Client: The target is a bacterial glutamine amidotransferase domain-containing protein, with this sequence: MNDQPIKIAILDSVPKFHWRDDNNITDGEKFVSLLEPENINAKFDIFYVSEYEFPNNIESYDGYLLTGSPVSVHDDYDWIKMLSDFIGKANNKNKPIVGVCFGHQLIAKYFGGVVGNNEKGWMIGNFPLEIEINFPWMKKKVNTTDLYHFNKERVIKLPEGAISFASSEDYPYYAYTIGDNIVCLQGHPEQPKRAMYNFLEVTKAVLSEKDIEKANSCIGSGKSNSVVWAQWIMDFFGSHFPPKN

The starting minibinder is: GVREEAEALIAAARYVLNNPSTSKELAKVGYGAHDLIQANPDNDSDSMQELRALFKLVKAKWMVR

This is the structural model for those sequences.
Amino acid sequence: MNDQPIKIAILDSVPKFHWRDDNNITDGEKFVSLLEPENINAKFDIFYVSEYEFPNNIESYDGYLLTGSPVSVHDDYDWIKMLSDFIGKANNKNKPIVGVCFGHQLIAKYFGGVVGNNEKGWMIGNFPLEIEINFPWMKKKVNTTDLYHFNKERVIKLPEGAISFASSEDYPYYAYTIGDNIVCLQGHPEQPKRAMYNFLEVTKAVLSEKDIEKANSCIGSGKSNSVVWAQWIMDFFGSHFPPKN
Amino acid sequence: GVREEAEALIAAARYVLNNPSTSKELAKVGYGAHDLIQANPDNDSDSMQELRALFKLVKAKWMVR
Repeated sequence: MNDQPIKIAILDSVPKFHWRDDNNITDGEKFVSLLEPENINAKFDIFYVSEYEFPNNIESYDGYLLTGSPVSVHDDYDWIKMLSDFIGKANNKNKPIVGVCFGHQLIAKYFGGVVGNNEKGWMIGNFPLEIEINFPWMKKKVNTTDLYHFNKERVIKLPEGAISFASSEDYPYYAYTIGDNIVCLQGHPEQPKRAMYNFLEVTKAVLSEKDIEKANSCIGSGKSNSVVWAQWIMDFFGSHFPPKN
Repeated sequence: GVREEAEALIAAARYVLNNPSTSKELAKVGYGAHDLIQANPDNDSDSMQELRALFKLVKAKWMVR
């Protein structure tokens, strides 16, 4: 007959004073909207880890997704250490984990990689990515995709044993895997074009006019293959369901 | 009251904007401003208008720091 629904915990890392949206929609809620259409039998619960809300029991969920955040992985917040410890425990139980933006960087840092400032400054907009590896769990096979991004830090060095699978000329570790149970991406499949402009508006007071013009151009001309990445995220979780134990 | 809380947050915001500040110091002001603004969405007093303006700058400094 049918299986139980796959249960996914979304670990939202955006501090509440930065919850910016038209309808008070959090980044966790944006991920539910992105992913739910790709598997209608999946269930999502959102935990606001920046507000010290964590799942009580790692075994209650079949998989974990870490959102982006305007927080740096180098910031001195207790919840970042708590989140890192939580991810370590989930990994020890071989839970599938997806890290996006901040999550991509935190996971790399936790496993011995290096996160630092992008040498070329802010990476804003949408850039074509080469897909270097189509893993068996990736049901849709493509050679290139696009995603929005808005970041000044990036993974400079991958952890030992990590495998990069998406890149551009200026961004070599855009997406990577660790073992069979961790997949990370720098871009934002959950953010529409309007959100990119809103994000730019918040920061423009501290950007040069040249950087603002470049960002507007990149966002305006950009395409996003958000649905492809949503499908791949759900393919990844699905490939680990039902759990081995 | 609300006016006194807003004036204290305005002073704190001006301090963290005009001096070197840690992520935690900026966030403390950001959380305080967020909470007062959310609790008083219809308050259009001069102090609340100023606090909303400074709050945007605190968020921006924190974000690009």

Consultant: All structures and binding effects here are computed, and would need confirming by experiment.

Client: The first candidate puts Gly30→Phe and His34→Tyr into the binder's second helix. What happens?

Consultant: It is predicted to bind far worse, with no reliable placement on the target. In the parent sequence, Gly30 grazes the target's Phe17, while His34 rests against Lys16 and Phe17. Larger rings may crowd that spot, though either substitution could be responsible.

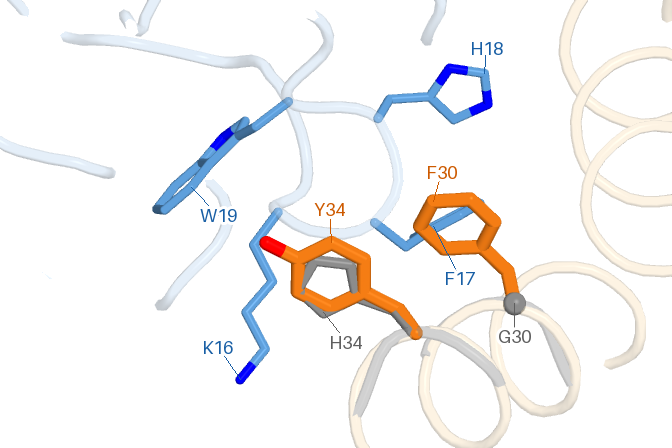
Gly30→Phe and His34→Tyr overlaid on the parent's pose near target Lys16 and Phe17, with old side chains gray, new ones orange and target residues blue. Only one of the repeated predictions is pictured each time, with dashes for its possible hydrogen bonds; the discussion ignores those that don't recur across predictions.

Client: What about Gly30→Ala alone?

Consultant: Predicted binding is better, and this becomes the parent sequence. Alanine's methyl group meets the target's Phe17 more fully than glycine does, although binder Lys59 loses touch with target His18. The methyl plausibly fills a small gap, and alanine also favors a helix.

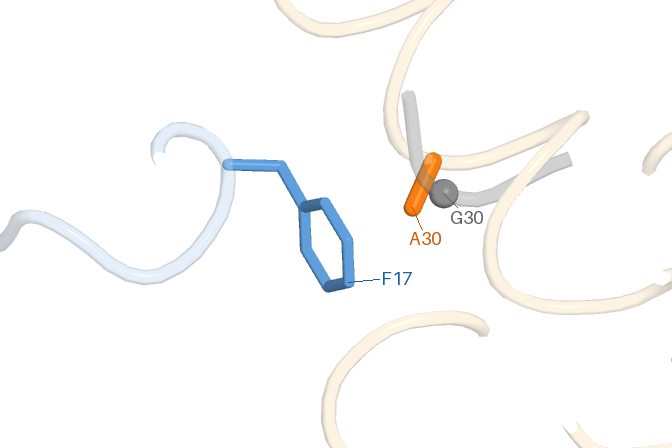
Gly30→Ala beside target Phe17.

Client: And Tyr31→Phe with His34→Leu?

Consultant: That pair is predicted to bind far worse, and no dependable complex emerges. Both original residues lie against the target's Lys16 and Phe17, and Tyr31 hydrogen-bonds to its Glu51. The replacements cannot make side-chain hydrogen bonds, which may suit this partly charged surface poorly.

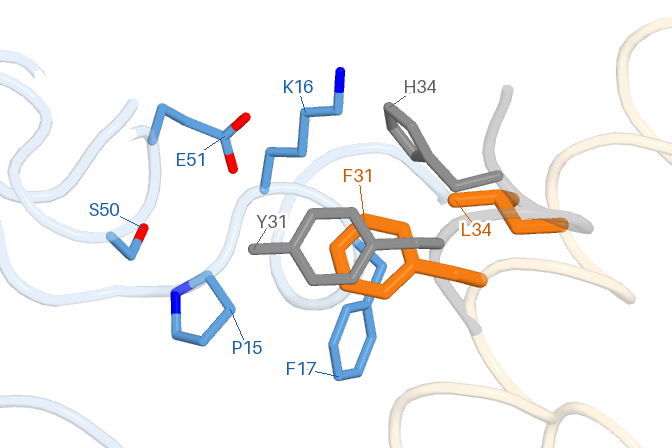
Tyr31→Phe and His34→Leu near target Lys16, Phe17 and Glu51.

Client: How does Asn43→Asp with Trp62→Phe fare?

Consultant: Worse, by prediction. Trp62, in the binder's third helix, covers the target's Pro15, Phe17, His18, Pro70 and Val71 and hydrogen-bonds to Tyr77. Phenylalanine only brushes Pro70 and Val71, and binder Ser23 also loses its bond to Tyr77. Loop position 43 makes no lasting contact either way, so position 62 is the likelier cause.

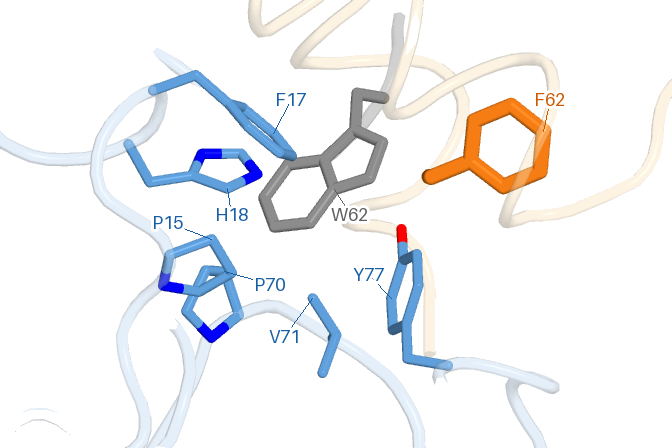
Trp62→Phe among target Phe17, Pro70, Val71 and Tyr77.

Client: Next is Asp35→Tyr with Met63→Phe.

Consultant: The candidate is predicted to bind worse. Tyr35 leans on the target's Lys16 but gives up aspartate's salt bridge to it. Phe63 keeps methionine's contacts with target Phe150, Phe199 and Val202 and adds His18, Pro70 and Trp122. Meanwhile, binder Arg65 sits near the like-charged target Lys152. The extra surface may not repay the poorer charge pairing.

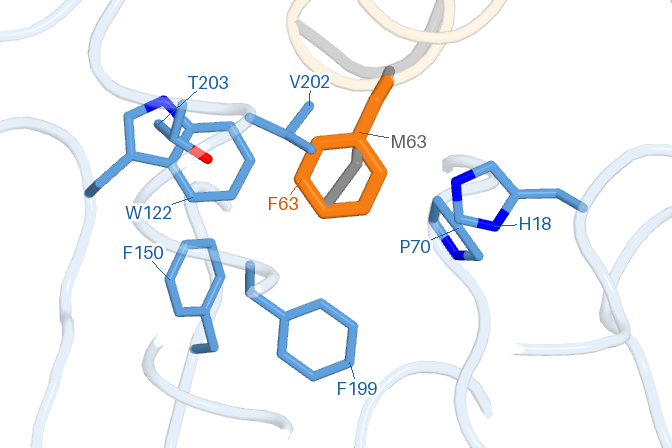
Met63→Phe near target Trp122, Phe150, Phe199 and Val202.

Client: What do Trp62→His and Arg65→Lys do?

Consultant: They are predicted to bind far better, and both enter the parent sequence. His62 covers less of the target than tryptophan, but keeps the Phe17 contact and Tyr77 hydrogen bond while adding a bond to His18. Neighboring Met63 now reaches target His18 and Pro70. At the binder's tip, Lys65 retains the backbone bond to target Lys152 but lacks arginine's salt bridge with Asp75. A compact polar ring may fit better, though the substitutions share the credit.

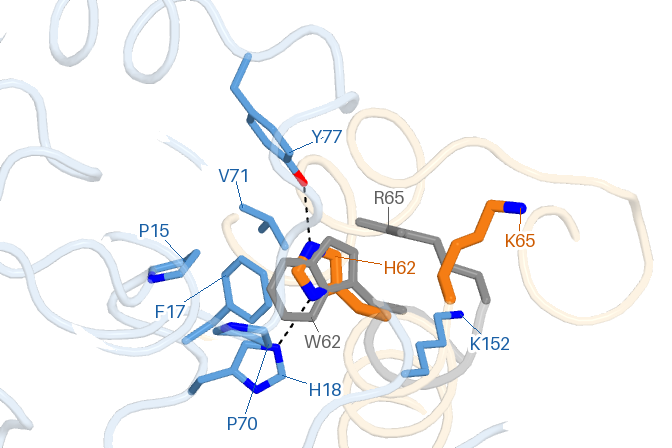
Trp62→His and Arg65→Lys with target Phe17, His18, Tyr77 and Lys152.

Client: And Ser23→Tyr, in the second helix?

Consultant: Here the prediction is far worse binding. Ser23 hydrogen-bonds to the target's Asp75 and Tyr77. Tyrosine still touches both but loses those bonds, finding the backbone of Asp76 instead. Even a new salt bridge from binder Lys24 to Asp76 does not compensate, suggesting that this loop favors serine's short reach.

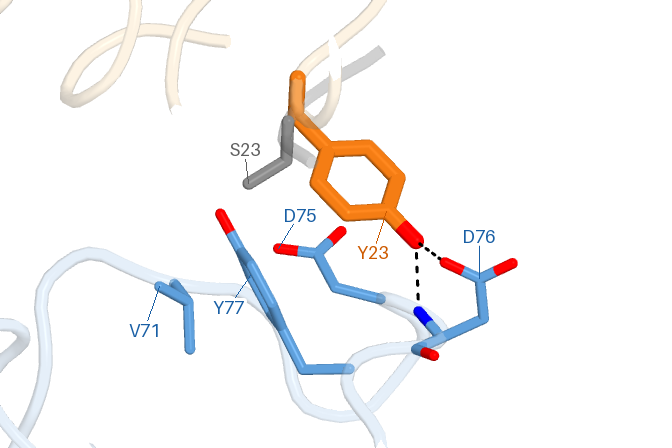
Ser23→Tyr beside target Asp75, Asp76 and Tyr77.

Client: What about Ala30→Pro?

Consultant: Binding is predicted to be far worse, and the binder's position becomes uncertain. Proline lacks the backbone hydrogen a helix needs, so it may distort the stretch that holds Ala30 against the target's Phe17.

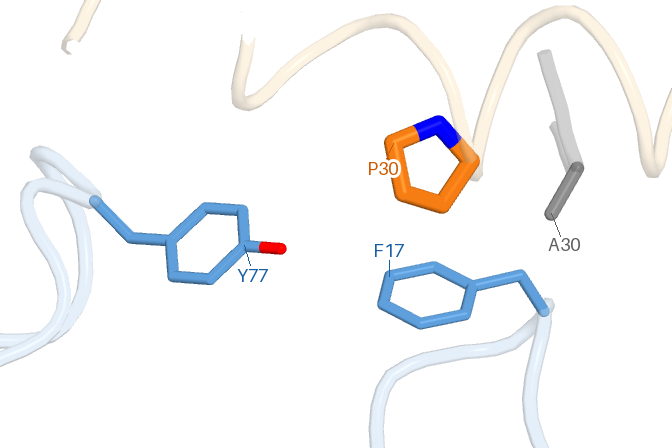
Ala30→Pro near target Phe17 and Tyr77.

Client: Suppose we combine Ala30→Ser and Lys59→Arg.

Consultant: That is predicted to bind far worse. Ser30 still touches the target's Phe17, and Arg59, in the third helix, keeps lysine's contacts with Phe17 and His18. Elsewhere, hydrogen bonds from binder Ser23 to target Tyr77 and from binder His62 to target His18 disappear. A small shift in seating could explain this, but neither substitution can be singled out.

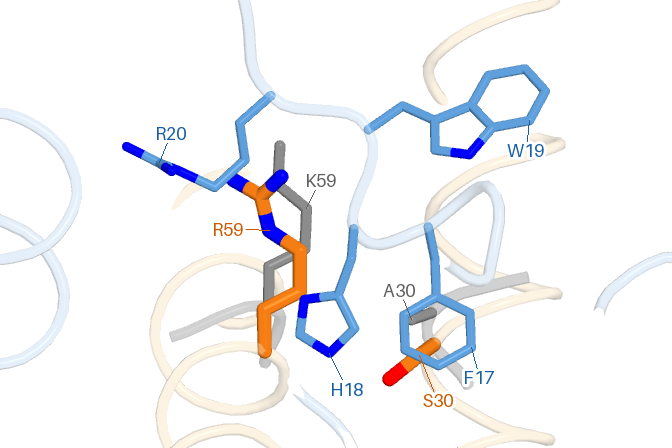
Ala30→Ser and Lys59→Arg around target Phe17 and His18.

Client: And going back with Ala30→Gly?

Consultant: It is predicted to bind about as well, so the parent sequence keeps alanine. Contact with the target's Phe17 fades, while binder Lys24 gains contact with target Asp76 and Tyr77, and binder Tyr31 with target Pro15. The methyl's earlier advantage seems to depend on the surrounding sequence.

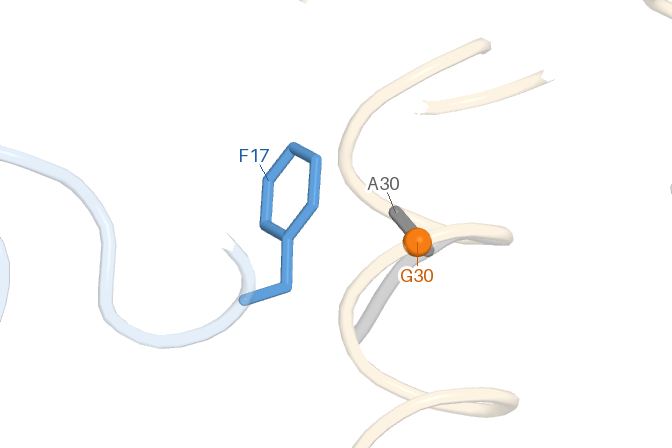
Ala30→Gly beside target Phe17.

Client: How about Ala27→Ser with Glu50→Ile?

Consultant: Predicted binding is worse, and the contacts do not explain why. Ser27 meets the target's Phe17 and Tyr77 just as alanine does, and position 50, in the third helix, stays clear of the interface. A hydroxyl between aromatic rings may be unfavorable, or isoleucine may affect the binder's fold.

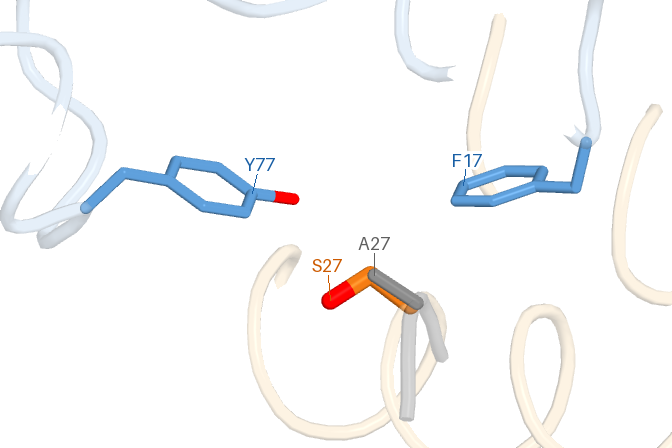
Ala27→Ser near target Phe17 and Tyr77.

Client: What of Ala27→Phe with Lys59→Glu?

Consultant: The pair is predicted to bind far worse, with no trustworthy arrangement of the two chains. Phenylalanine may be too large for alanine's place by the target's Phe17 and Tyr77. Glutamate also shortens the side chain lying along Phe17 and His18 and reverses its charge.

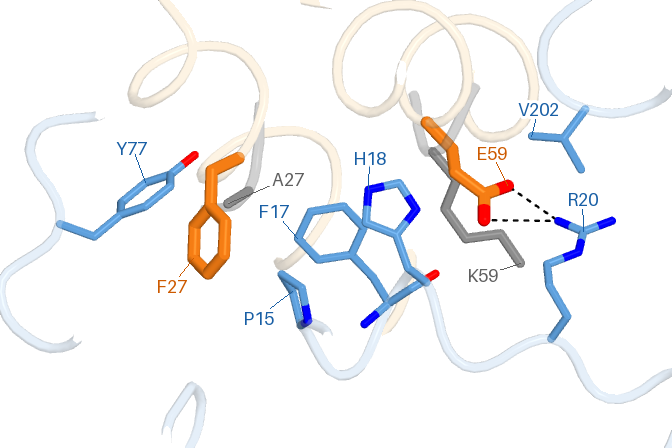
Ala27→Phe and Lys59→Glu near target Phe17, His18 and Tyr77.

Client: Next, Ser23→Asn with His34→Gln.

Consultant: These are predicted to bind far worse. Asn23 keeps the bond to the target's Asp75, but holds Tyr77 only through its backbone. Gln34 preserves histidine's contacts and adds a bond to the backbone of target Lys16, yet binder Tyr31 and Asp35 both lose their hold on that lysine. Staying polar is apparently not enough in at least one of these positions.

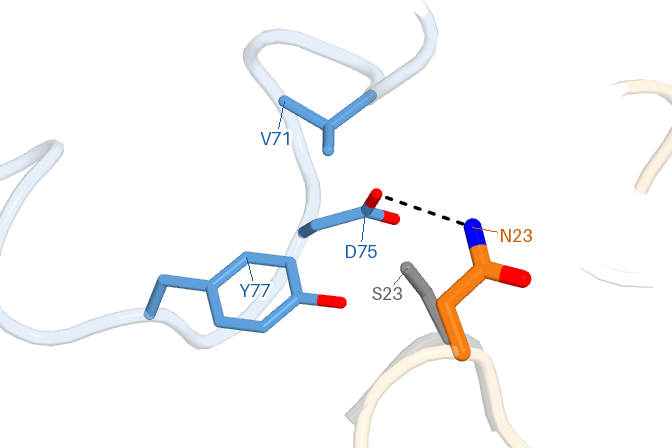
Ser23→Asn beside target Asp75 and Tyr77.

Client: And Gln38→Glu with Asn43→Asp?

Consultant: This candidate is predicted to bind better and becomes the parent sequence. Gln38, in the second helix, has no lasting partner, whereas glutamate lies against the target's Arg20 and forms a salt bridge. Asp43 remains away from the target, so the new charge pair is the likely, though unisolated, reason.

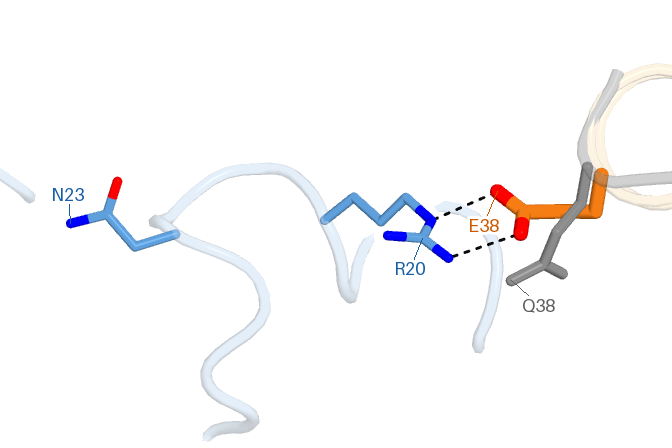
Gln38→Glu near target Arg20 and Asn23.

Client: What happens with Ala30→Ile and His62→Pro?

Consultant: The prediction is far worse binding, without a credible docked structure. Branched isoleucine may crowd the target's Phe17. Proline cannot make histidine's hydrogen bonds to target His18 and Tyr77, and could disrupt the third helix.

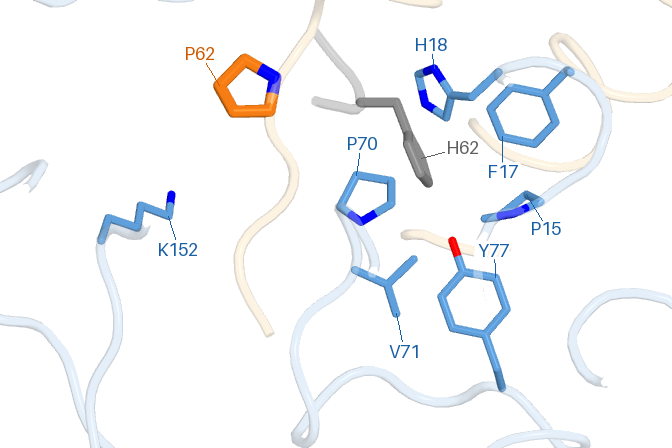
His62→Pro overlaid on the parent's pose near target Phe17, His18 and Tyr77.

Client: What if we restore two starting residues, with Glu38→Gln and His62→Trp?

Consultant: It is predicted to bind far worse. The salt bridge to the target's Arg20 goes. Tryptophan regains target Pro15 and Val71 and keeps the Tyr77 bond, but loses the bond to His18. Since Lys65 is still present, this supports a role for His62 in the earlier gain, although the change at 38 clouds the comparison.

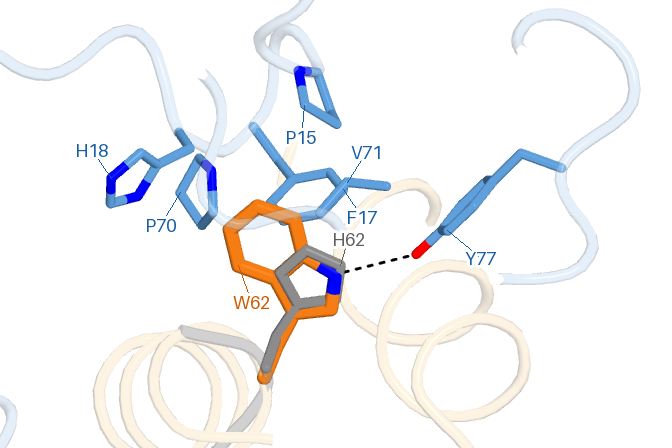
His62→Trp among target Pro15, His18, Val71 and Tyr77.

Client: And Tyr31→Arg with Lys65→Ser?

Consultant: Worse binding is predicted. Arg31 makes a salt bridge with the target's Glu51, but abandons tyrosine's snug contact with Lys16 and Phe17 and brings positive charge near Lys16. Binder Asp35 loses its bridge to that lysine too. Ser65 keeps the backbone bond to target Lys152, which points toward position 31 as the cause.

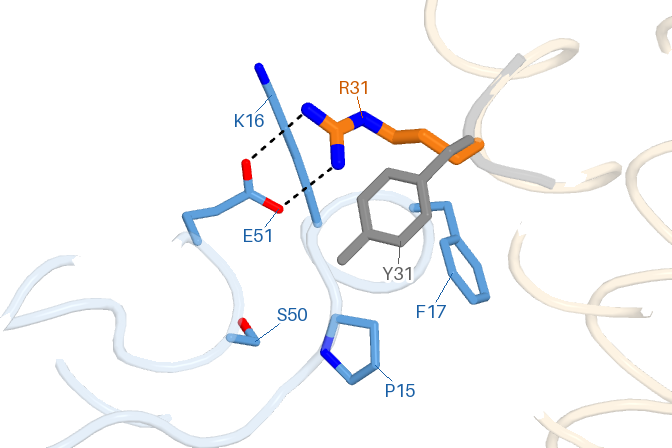
Tyr31→Arg near target Lys16, Phe17 and Glu51.

Client: How does Lys24→Glu with Tyr31→Phe compare?

Consultant: It is predicted to bind worse. Glu24 keeps lysine's bond to the backbone of target Asp76 and touches Asp76 and Tyr77, but places negative charge beside Asp75. Phe31 stays against target Lys16 and Phe17 while losing the hydrogen bond to Glu51. Both changes could contribute.

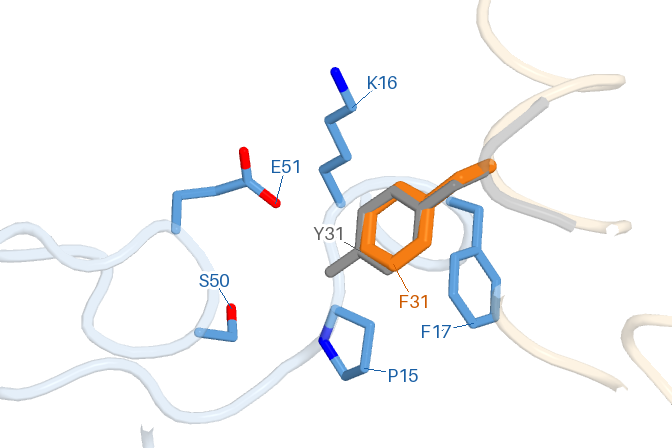
Tyr31→Phe near target Lys16, Phe17 and Glu51.

Client: Which design comes out best overall?

Consultant: The one carrying Gly30→Ala, Gln38→Glu, Asn43→Asp, Trp62→His and Arg65→Lys. It is predicted to bind far better than the start, with a confidently modelled interface. Its sequence is: GVREEAEALIAAARYVLNNPSTSKELAKVAYGAHDLIEANPDDDSDSMQELRALFKLVKAKHMVK

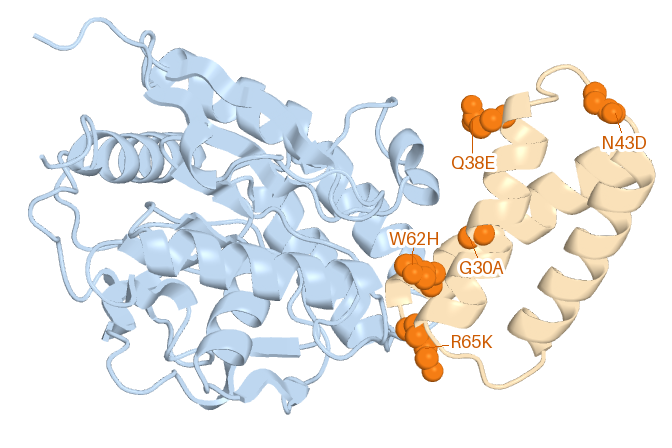
The final complex, with the target pale blue, the binder pale orange and side chains that differ from the start as orange spheres.

Client: So what does this target want from a binder?

Consultant: The predictions favor a close fit around the target's Phe17, supplied by the binder's Ala27, Ala30, Tyr31, His34, Phe55, Lys59 and His62. Positions 27 and 30 appear to need small side chains, with alanine at 27 and alanine or glycine at 30. Tyrosine at 31 offers both a ring for Phe17 and a hydroxyl for target Glu51. At 62, a compact ring that hydrogen-bonds to target His18 and Tyr77 looks preferable to broader coverage.

Around that center, they favor serine at 23 for the target's Asp75 and Tyr77, and complementary charges: binder Lys24 by the acidic loop, with Asp35, Glu38 and Lys59 facing target Lys16, Arg20 and Asp21 respectively. The binder's Met63 and Val64 cover a largely nonpolar patch including target Pro70, Trp122 and Val202, while its final backbone bonds to target Lys152.

They argue against proline in the contact helices, bulk at 23, 27 or 30, like charges near the target's Lys16 or Asp75, and trading hydrogen bonds or salt bridges for more nonpolar surface. Many of these preferences come from paired substitutions, so they are less certain for any single position.